The binder in this example covers one flank of an anti-anti-sigma factor from Colwelliaceae. That surface comprises a β-strand at the target's N-terminus, the turn that follows it, and a neighboring helix with the loop that leads out of it. The binder is a nanobody, a single antibody domain with three variable loops, CDR1 to CDR3.

Target sequence: MTVSRRISPDGKELVIAIDARFDFSLHQLFRDAYTSITTQDLSYVLDLSKTEYMDSSALGMILLLKDHVQLYAGQLTISKPSETVRKILEIAQFQRLMTIE

Starting nanobody sequence: EVQLVESGGGVVQPGGSLRLSCAASGFAIRDHMLYWYRQAAGIERELIASISGVGIANYVDSVKGRFTISRDNSENTMYLQMNSLRAEDTGLYYCTAIPLYVKITPDSQPEYWGQGTLVTVSS

The predicted pose of the binder on its target:
Amino acid sequence: MTVSRRISPDGKELVIAIDARFDFSLHQLFRDAYTSITTQDLSYVLDLSKTEYMDSSALGMILLLKDHVQLYAGQLTISKPSETVRKILEIAQFQRLMTIE
Amino acid sequence: EVQLVESGGGVVQPGGSLRLSCAASGFAIRDHMLYWYRQAAGIERELIASISGVGIANYVDSVKGRFTISRDNSENTMYLQMNSLRAEDTGLYYCTAIPLYVKITPDSQPEYWGQGTLVTVSS
Repeated sequence: MTVSRRISPDGKELVIAIDARFDFSLHQLFRDAYTSITTQDLSYVLDLSKTEYMDSSALGMILLLKDHVQLYAGQLTISKPSETVRKILEIAQFQRLMTIE
Repeated sequence: EVQLVESGGGVVQPGGSLRLSCAASGFAIRDHMLYWYRQAAGIERELIASISGVGIANYVDSVKGRFTISRDNSENTMYLQMNSLRAEDTGLYYCTAIPLYVKITPDSQPEYWGQGTLVTVSS
């Protein structure tokens, strides 16, 4: 499982991608992807297109990311979750907190 | 190894100008977002300017119109031209670089910081 981060060529979009499993074992790597980024007004994208599994601990980790994004006046979008992952997010009412595409 | 080295700081009168340089070694800046931060005594470090890989610059309101960030990928160096300096611009100025792409690992250093160069604006 891996966490990767890329920044768009215009510098306005930051994408964090989770490969395979999104669970508590990733907590430090996931935090390391964003905690040093203090740029304001960024569009953050959590790319779950390659995420095969997500549990309830990942929900808490996403909320911490959202807190960071809000601190710097950004926006958070969850991108391309599988049907299973999308269901988990929707049961937790995450669509009320962020954009899910 | 990997380094960012700021230079060009000094003492200047209000209304004056300085040009800061941030020279990188051990990596190519072309693959990085580049930033200038400053830290005045007694306050936290603040981001003041950024420049993207394609040269798009952004500034905080307090420096907009007075400061210009630029990059020269062939010289592996970023610059900050500071005009119309004010006493409130006094501080330690740092450059930083963040990779446009990185796979996060326990061993990775996803960002680099310089040691800073001091700018003092006083009469």

Both chains are numbered sequentially, so nanobody positions do not follow an antibody numbering scheme. Every complex described here is a computed model, and every binding outcome is a prediction drawn from it rather than a measurement. Each round mutates the best design so far, called the template, and compares the variant with it.

## Round 1: P106A/P110I

Two CDR3 prolines change together in P106A/P110I. Pro106 rests against Leu29 in the target's helix, while Pro110 only grazes target Arg5 and Asp32. By the model, the variant is far less likely to bind, and it is set aside. No reliable complex emerges. Proline restricts the backbone, so the loop may have lost its shape, but neither mutation can be blamed individually.

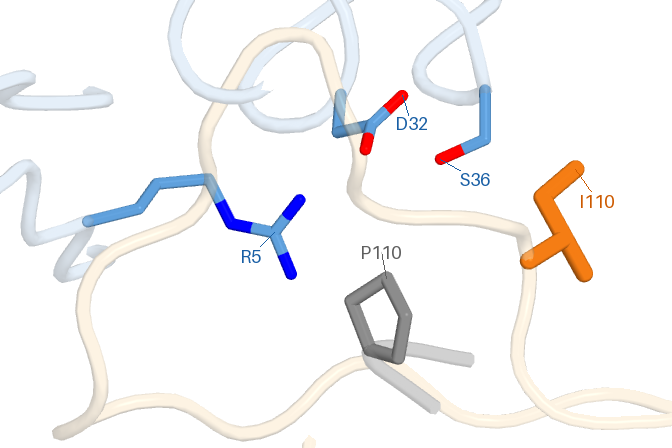
P110I near target Arg5, Asp32 and Ser36, with the variant overlaid on the template's pose, the old side chain in gray, the new one in orange and target residues in blue. The close-ups each come from a single predicted structure, whose polar contacts are dashed; the discussion ignores those that don't recur across predictions.

## Round 2: Y101N/I104Y

Y101N/I104Y alters the stretch of CDR3 that runs along the target's strand. Tyr101 lies over target Ser4 and Arg6, and Ile104 pairs its backbone with target Val3 while its side chain sits among Val3, Leu29 and Ala33. Predicted affinity is about unchanged, and the template stays. The nanobody docks differently, however: Asn101 brushes target Ile91, and Tyr104 has no consistent partner. The result therefore does not show that the original interface tolerates either mutation.

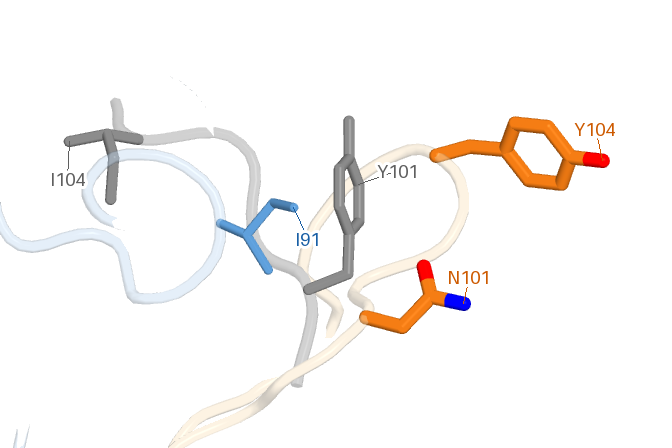
Y101N/I104Y and target Ile91, with the template overlaid on the new pose.

## Round 3: P99Y

In CDR3, P99Y replaces a proline that makes only glancing contact with target Arg5 and Ile7. The mutation is predicted to be strongly deleterious and is dropped. The model finds no dependable placement for the variant. Since the proline touches so little, its likely role is to shape the loop just before it meets the target's strand.

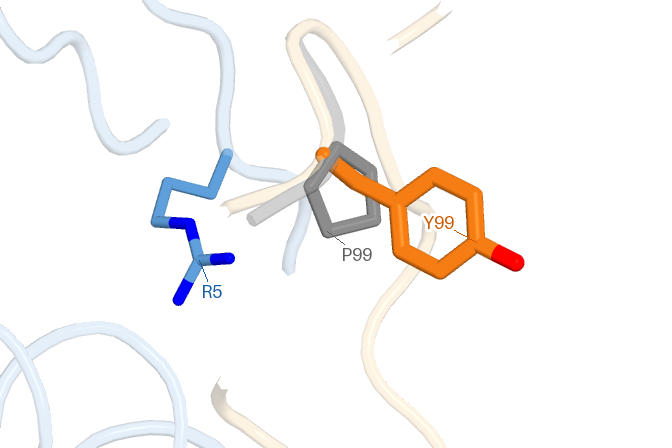
P99Y with target Arg5.

## Round 4: P106W

P106W puts a large aromatic ring in place of the CDR3 proline that meets target Leu29. It is predicted to be neutral and is not adopted. Trp106 leans on the same leucine and gains no other partner. Proline thus seems dispensable here, although this does not reveal how alanine alone would fare.

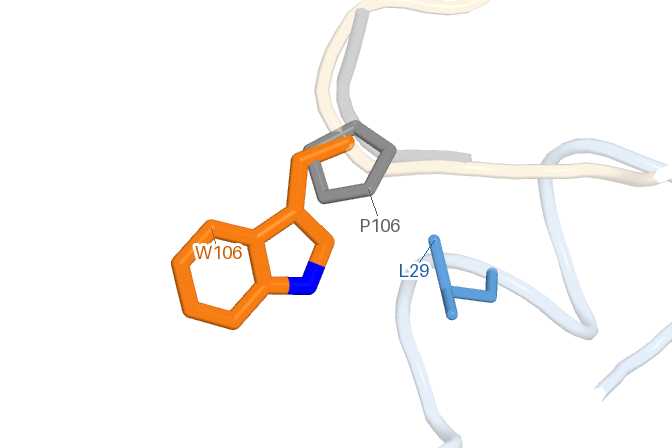
P106W with target Leu29.

## Round 5: V54M

Val54 in CDR2 sits against Pro9 in the target's turn, and V54M lengthens its side chain. The predicted stability of the complex hardly moves, so valine remains. Met54 touches target Pro9 and Asp10 and forms a backbone hydrogen bond with Pro9, while binder Tyr35 gains a hydrogen bond to target Thr39. Additional contacts do not necessarily make a better design.

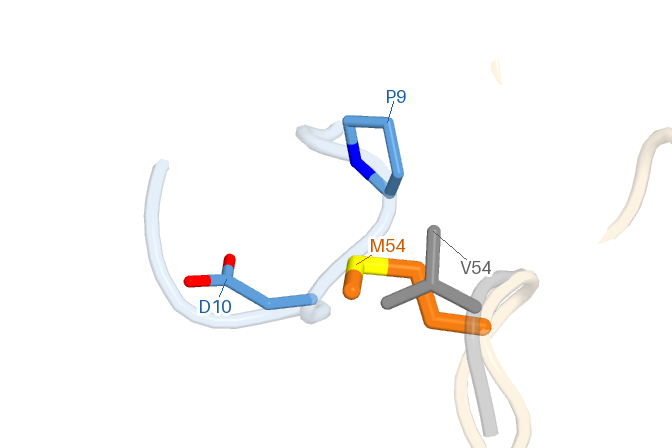
V54M with target Pro9 and Asp10.

## Round 6: K103E

K103E reverses the charge of a CDR3 residue lying against target Thr2. The model predicts essentially no effect on binding, and the template keeps its lysine. Glu103 only skims target Thr2, Val3 and Ser4. None of these side chains is charged, which may explain why either sign is acceptable.

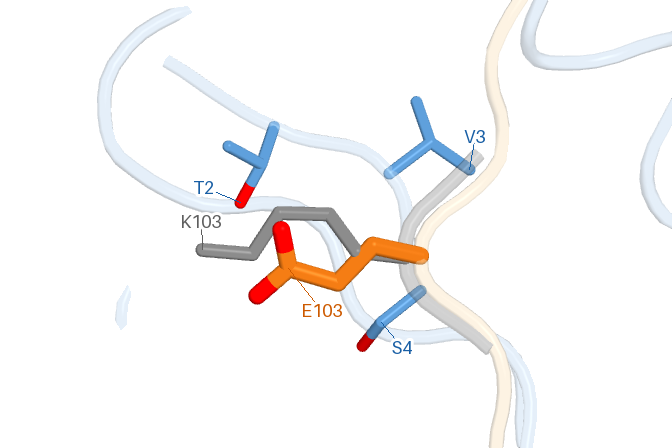
K103E with target Thr2, Val3 and Ser4.

## Round 7: L100M

Leu100 in CDR3 meets target Ile7 through both its side chain and a backbone hydrogen bond. Exchanging it for methionine, L100M, is predicted to strengthen binding, and the variant becomes the template. The backbone bond persists, while the side chain now settles against target Pro9. Methionine is unbranched and flexible, which probably helps it reach the nonpolar proline ring.

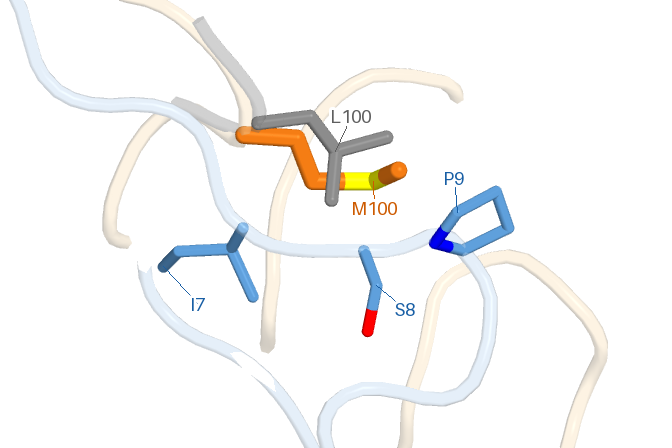
L100M with target Ile7, Ser8 and Pro9.

## Round 8: G53A

G53A adds a methyl group to a CDR2 glycine that scarcely reaches target Pro9. Predicted affinity increases, and the mutation is carried forward. Ala53 forms a backbone-to-backbone hydrogen bond with that proline, and in CDR3 the backbone of Pro110 gains a bond to target Arg5. Alanine allows fewer conformations than glycine, so it may hold CDR2 in a shape that suits the target's turn.

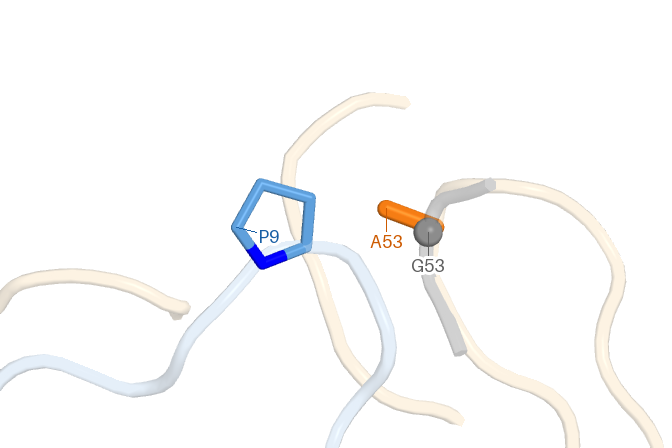
G53A with target Pro9.

## Round 9: I98D

I98D introduces a carboxylate where CDR3 makes hydrophobic contact with target Ile37. It is predicted to destabilize the complex, so isoleucine stays. Asp98 makes only marginal contact with target Arg5, Ile7 and Ile37, and the hydrogen bonds from binder Pro110 to target Arg5 and from binder Glu111 to target Ser36 disappear. A short, charged side chain probably fills this nonpolar site poorly and is costly to remove from water.

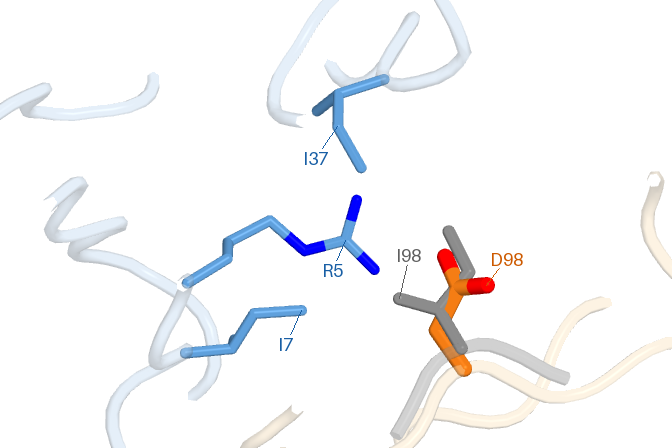
I98D with target Arg5, Ile7 and Ile37.

## Round 10: S52A

Ser52 in CDR2 hydrogen-bonds to the backbone of target Pro9 and rests against Asp10. S52A removes its hydroxyl group. Binding is predicted to stay much the same, and the template is unchanged. Ala52 loses the hydrogen bond but still meets target Asp10, suggesting that this bond contributes little net stability.

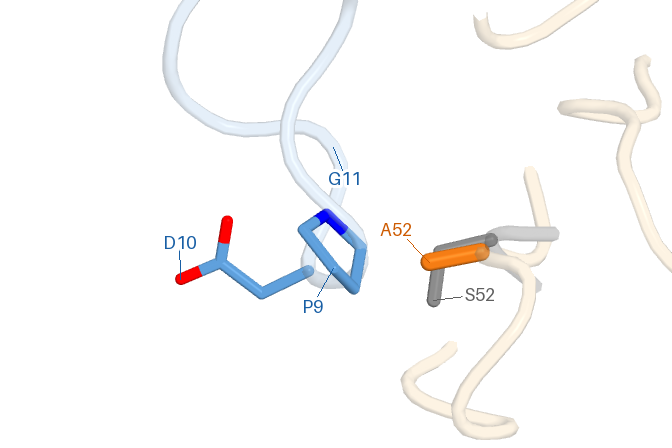
S52A with target Pro9, Asp10 and Gly11.

## Round 11: Y101K/I104L

Y101K/I104L replaces the CDR3 tyrosine covering target Ser4 and Arg6, along with the isoleucine lodged among target Val3, Leu29 and Ala33. The pair is predicted to weaken binding greatly and is discarded. No trustworthy pose remains to inspect. Lysine might be repelled by target Arg6, and leucine's different branching might fit poorly between strand and helix, but the two effects cannot be separated.

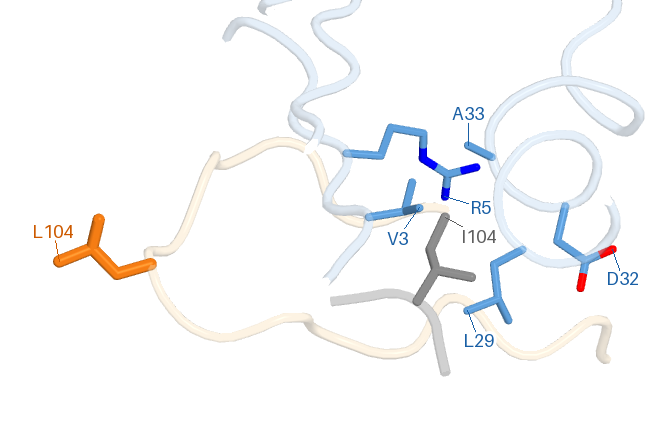
I104L with target Val3, Arg5, Leu29, Asp32 and Ala33, the variant overlaid on the template's pose.

## Round 12: Y35S/N58K

Tyr35 in CDR1 lightly touches target Thr39, and Asn58 in CDR2 has no lasting contact with the target. Changing both, Y35S/N58K, is predicted to be beneficial, and both mutations enter the template. Ser35 has no steady partner, but Lys58 hydrogen-bonds to the backbone of target Gln40. Binder Met33 also shifts from target Gly11 to Thr39. Lysine's long reach to a backbone carbonyl may help, as may the space vacated by tyrosine; this round cannot divide the credit.

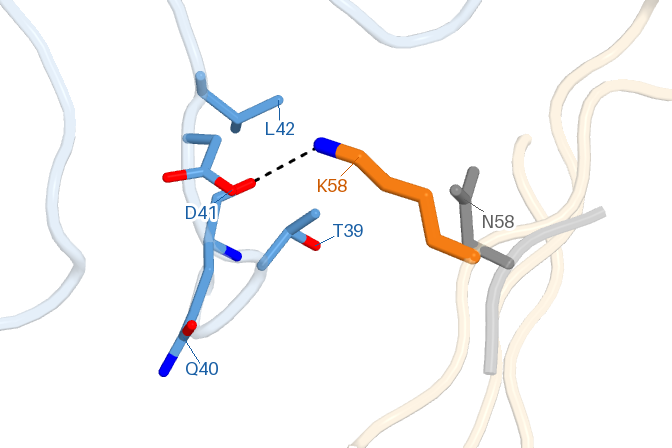
N58K with target Thr39, Gln40, Asp41 and Leu42.

## Round 13: A53L

A53L enlarges the CDR2 alanine, which now both touches target Pro9 and bonds to its backbone. The predicted effect is neutral, and alanine is retained. Leu53 preserves both interactions. Elsewhere, binder Leu47 gains contact with target Thr39, while binder Met100 loses contact with target Pro9. The similar showing of alanine and leucine fits a role for backbone shape more than side-chain size.

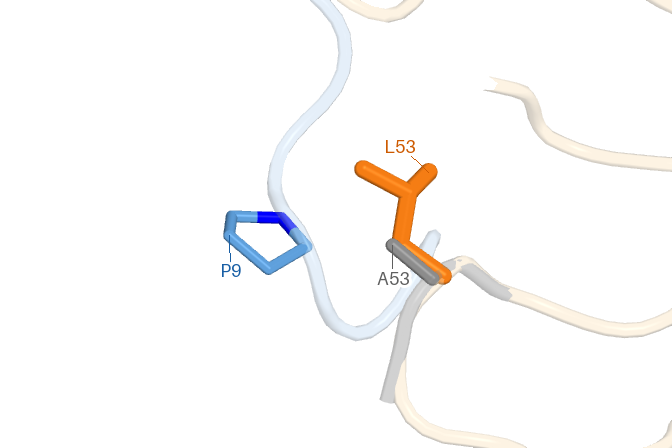
A53L with target Pro9.

## Round 14: S52Y/V102T

S52Y/V102T changes the CDR2 serine beside target Pro9 and Asp10, and a CDR3 valine that lies against target Arg5 and pairs with its backbone. Predicted affinity decreases sharply, and neither mutation is kept. Tyr52 meets target Asp10 and Gly11, but binder Ala53 and Val54 lose their backbone bonds to target Pro9, and binder Met33 leaves target Thr39. Thr102 keeps only its backbone bond. The bulky tyrosine may pry CDR2 off the turn, though the more polar threonine could also contribute.

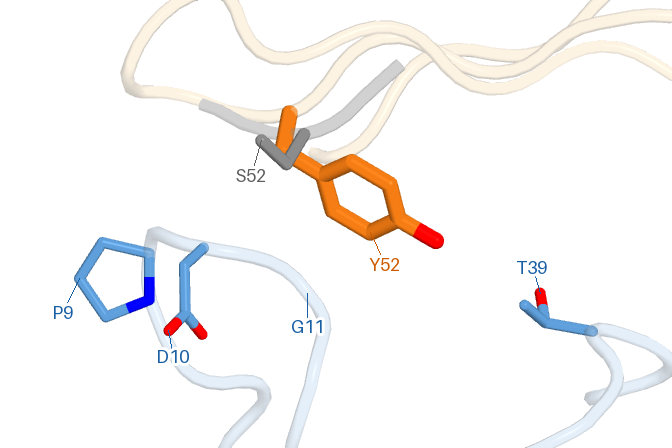
S52Y with target Pro9, Asp10, Gly11 and Thr39.

## Round 15: Y101P

Y101P substitutes proline for the CDR3 tyrosine that spans target Ser4 and Arg6. The model rates this variant as much less likely to bind, and the template stands. No convincing complex is found. Proline removes the aromatic surface, lacks a backbone NH and fits poorly within a β-strand, so it probably disturbs the pairing on either side.

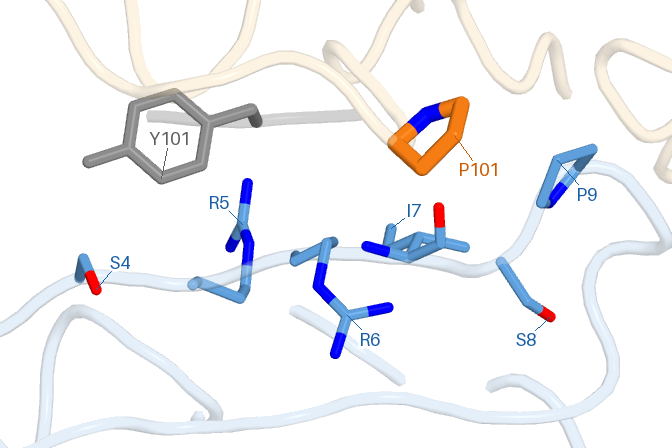
Y101P with target Ser4 through Pro9, the variant overlaid on the template's pose.

## Round 16: P99Q/Y101L

In P99Q/Y101L, CDR3 exchanges the proline that grazes target Arg5 and Ile7 and the tyrosine over target Ser4 and Arg6. The combination is predicted to destabilize the complex severely and is rejected. The backbone of Gln99 bonds to target Arg5, and binder Met100 gains contact with target Ile7. However, Leu101 reaches only target Arg6, and binder Met33 loses target Thr39. A looser loop, poorer coverage of the strand, or both could be responsible.

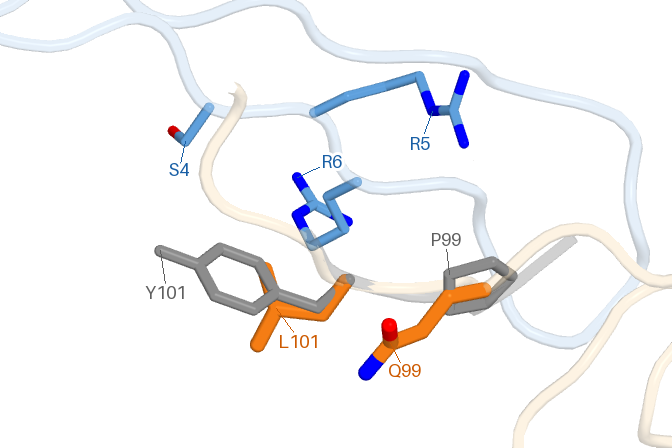
P99Q/Y101L with target Ser4, Arg5 and Arg6.

## Round 17: S52R

S52R places a positive charge where the CDR2 serine touches target Asp10 and bonds to the backbone of Pro9. It is predicted to weaken binding markedly, so serine stays. Arg52 lies against target Asp10 and Gly11 without forming a salt bridge. Binder Lys58 loses its bond to target Gln40, and binder Met33 its contact with target Thr39. Taken with the alanine and tyrosine variants, this suggests that the site has room only for a small residue.

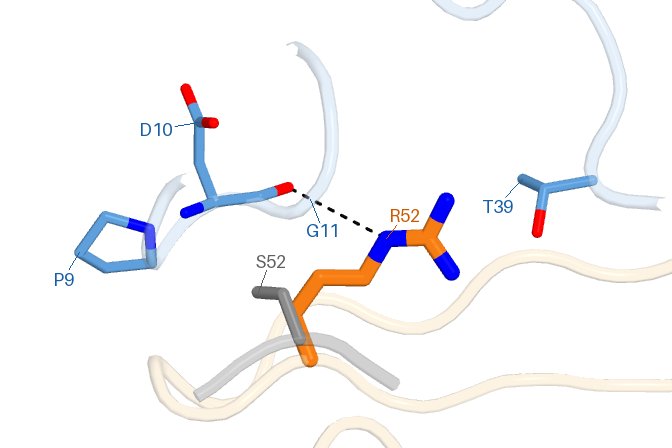
S52R with target Pro9, Asp10, Gly11 and Thr39.

## Round 18: K58A

K58A truncates the CDR2 lysine that bonds to the backbone of target Gln40. A large decrease in predicted affinity follows, and the lysine is retained. The nanobody adopts another pose, with Ala58 against target Lys66 and Leu97. Lys58 therefore appears to help anchor this template, although the comparison with alanine does not settle what Y35S contributes.

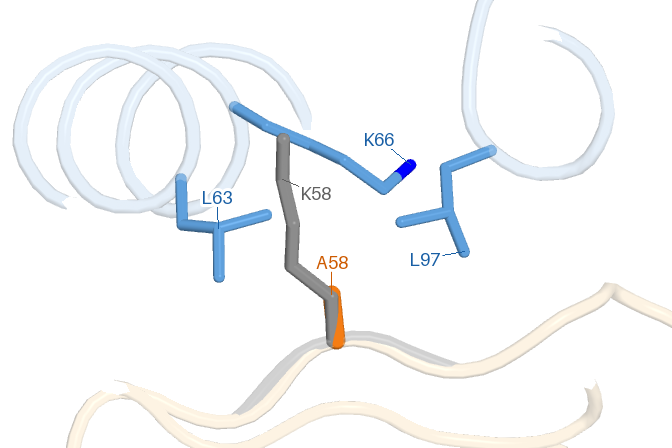
K58A with target Leu63, Lys66 and Leu97, the template overlaid on the new pose.

## Round 19: Y101N

Y101N, now on its own, puts a small amide in place of the CDR3 ring over target Ser4 and Arg6. It is predicted to be highly deleterious and is not kept. Asn101 still touches target Arg6 and bonds to the backbone of Ile7, but no longer covers Ser4.

Contacts shift across the interface. Binder Lys58 gains a salt bridge to target Asp41, binder Ile98 meets target Ser36, and the backbone of binder Pro99 bonds to target Arg5. Meanwhile, binder Met33, Tyr37 and Ser52 lose their links to target Thr39, Thr38 and Pro9, respectively. The tyrosine's broad ring probably helps seat the whole nanobody in a way that the new contacts cannot replace.

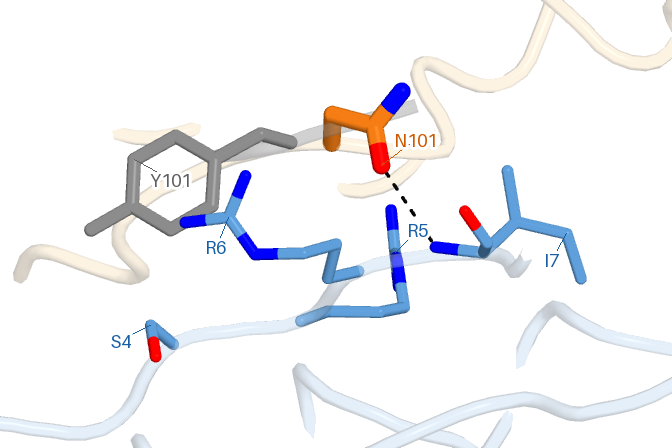
Y101N with target Ser4, Arg5, Arg6 and Ile7.

## The resulting design

The best design of the series carries Y35S/G53A/N58K/L100M. It is predicted to bind far more strongly than the starting nanobody, and its interface is modeled with confidence.

Final nanobody sequence: EVQLVESGGGVVQPGGSLRLSCAASGFAIRDHMLSWYRQAAGIERELIASISAVGIAKYVDSVKGRFTISRDNSENTMYLQMNSLRAEDTGLYYCTAIPMYVKITPDSQPEYWGQGTLVTVSS

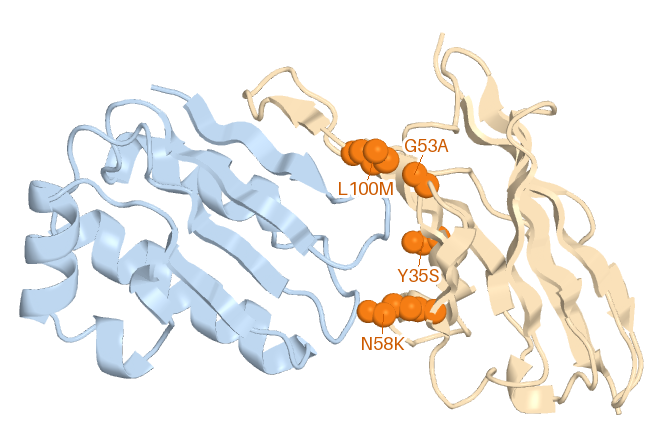
The whole final complex, with the target in pale blue, the binder in pale orange and the side chains of Y35S/G53A/N58K/L100M as orange spheres.

Against this target, the predictions favor a CDR3 that pairs with the N-terminal strand, with the backbones of binder residues 100, 102 and 104 bonded to target Ile7, Arg5 and Val3. The preferred side chains are a flexible methionine at 100, a broad tyrosine ring at 101 and a loop-shaping proline at 99. Hydrophobic Ile98 covers target Ile7 and Ile37. Binder Val102, Ile104 and Pro110 are reasonable to preserve, though they are tested only in double mutants.

In CDR2, the predictions favor a small residue at 52, alanine or leucine over glycine at 53 beside target Pro9, and a lysine at 58 that reaches the backbone of target Gln40, accompanied here by Ser35 in CDR1. Binder positions 54, 103 and 106 accept the substitutions tried singly, without predicted gain. The changes to avoid, by the model, are bulk at 52, a negative charge at 98, truncation of Lys58, and replacement of Pro99 or Tyr101.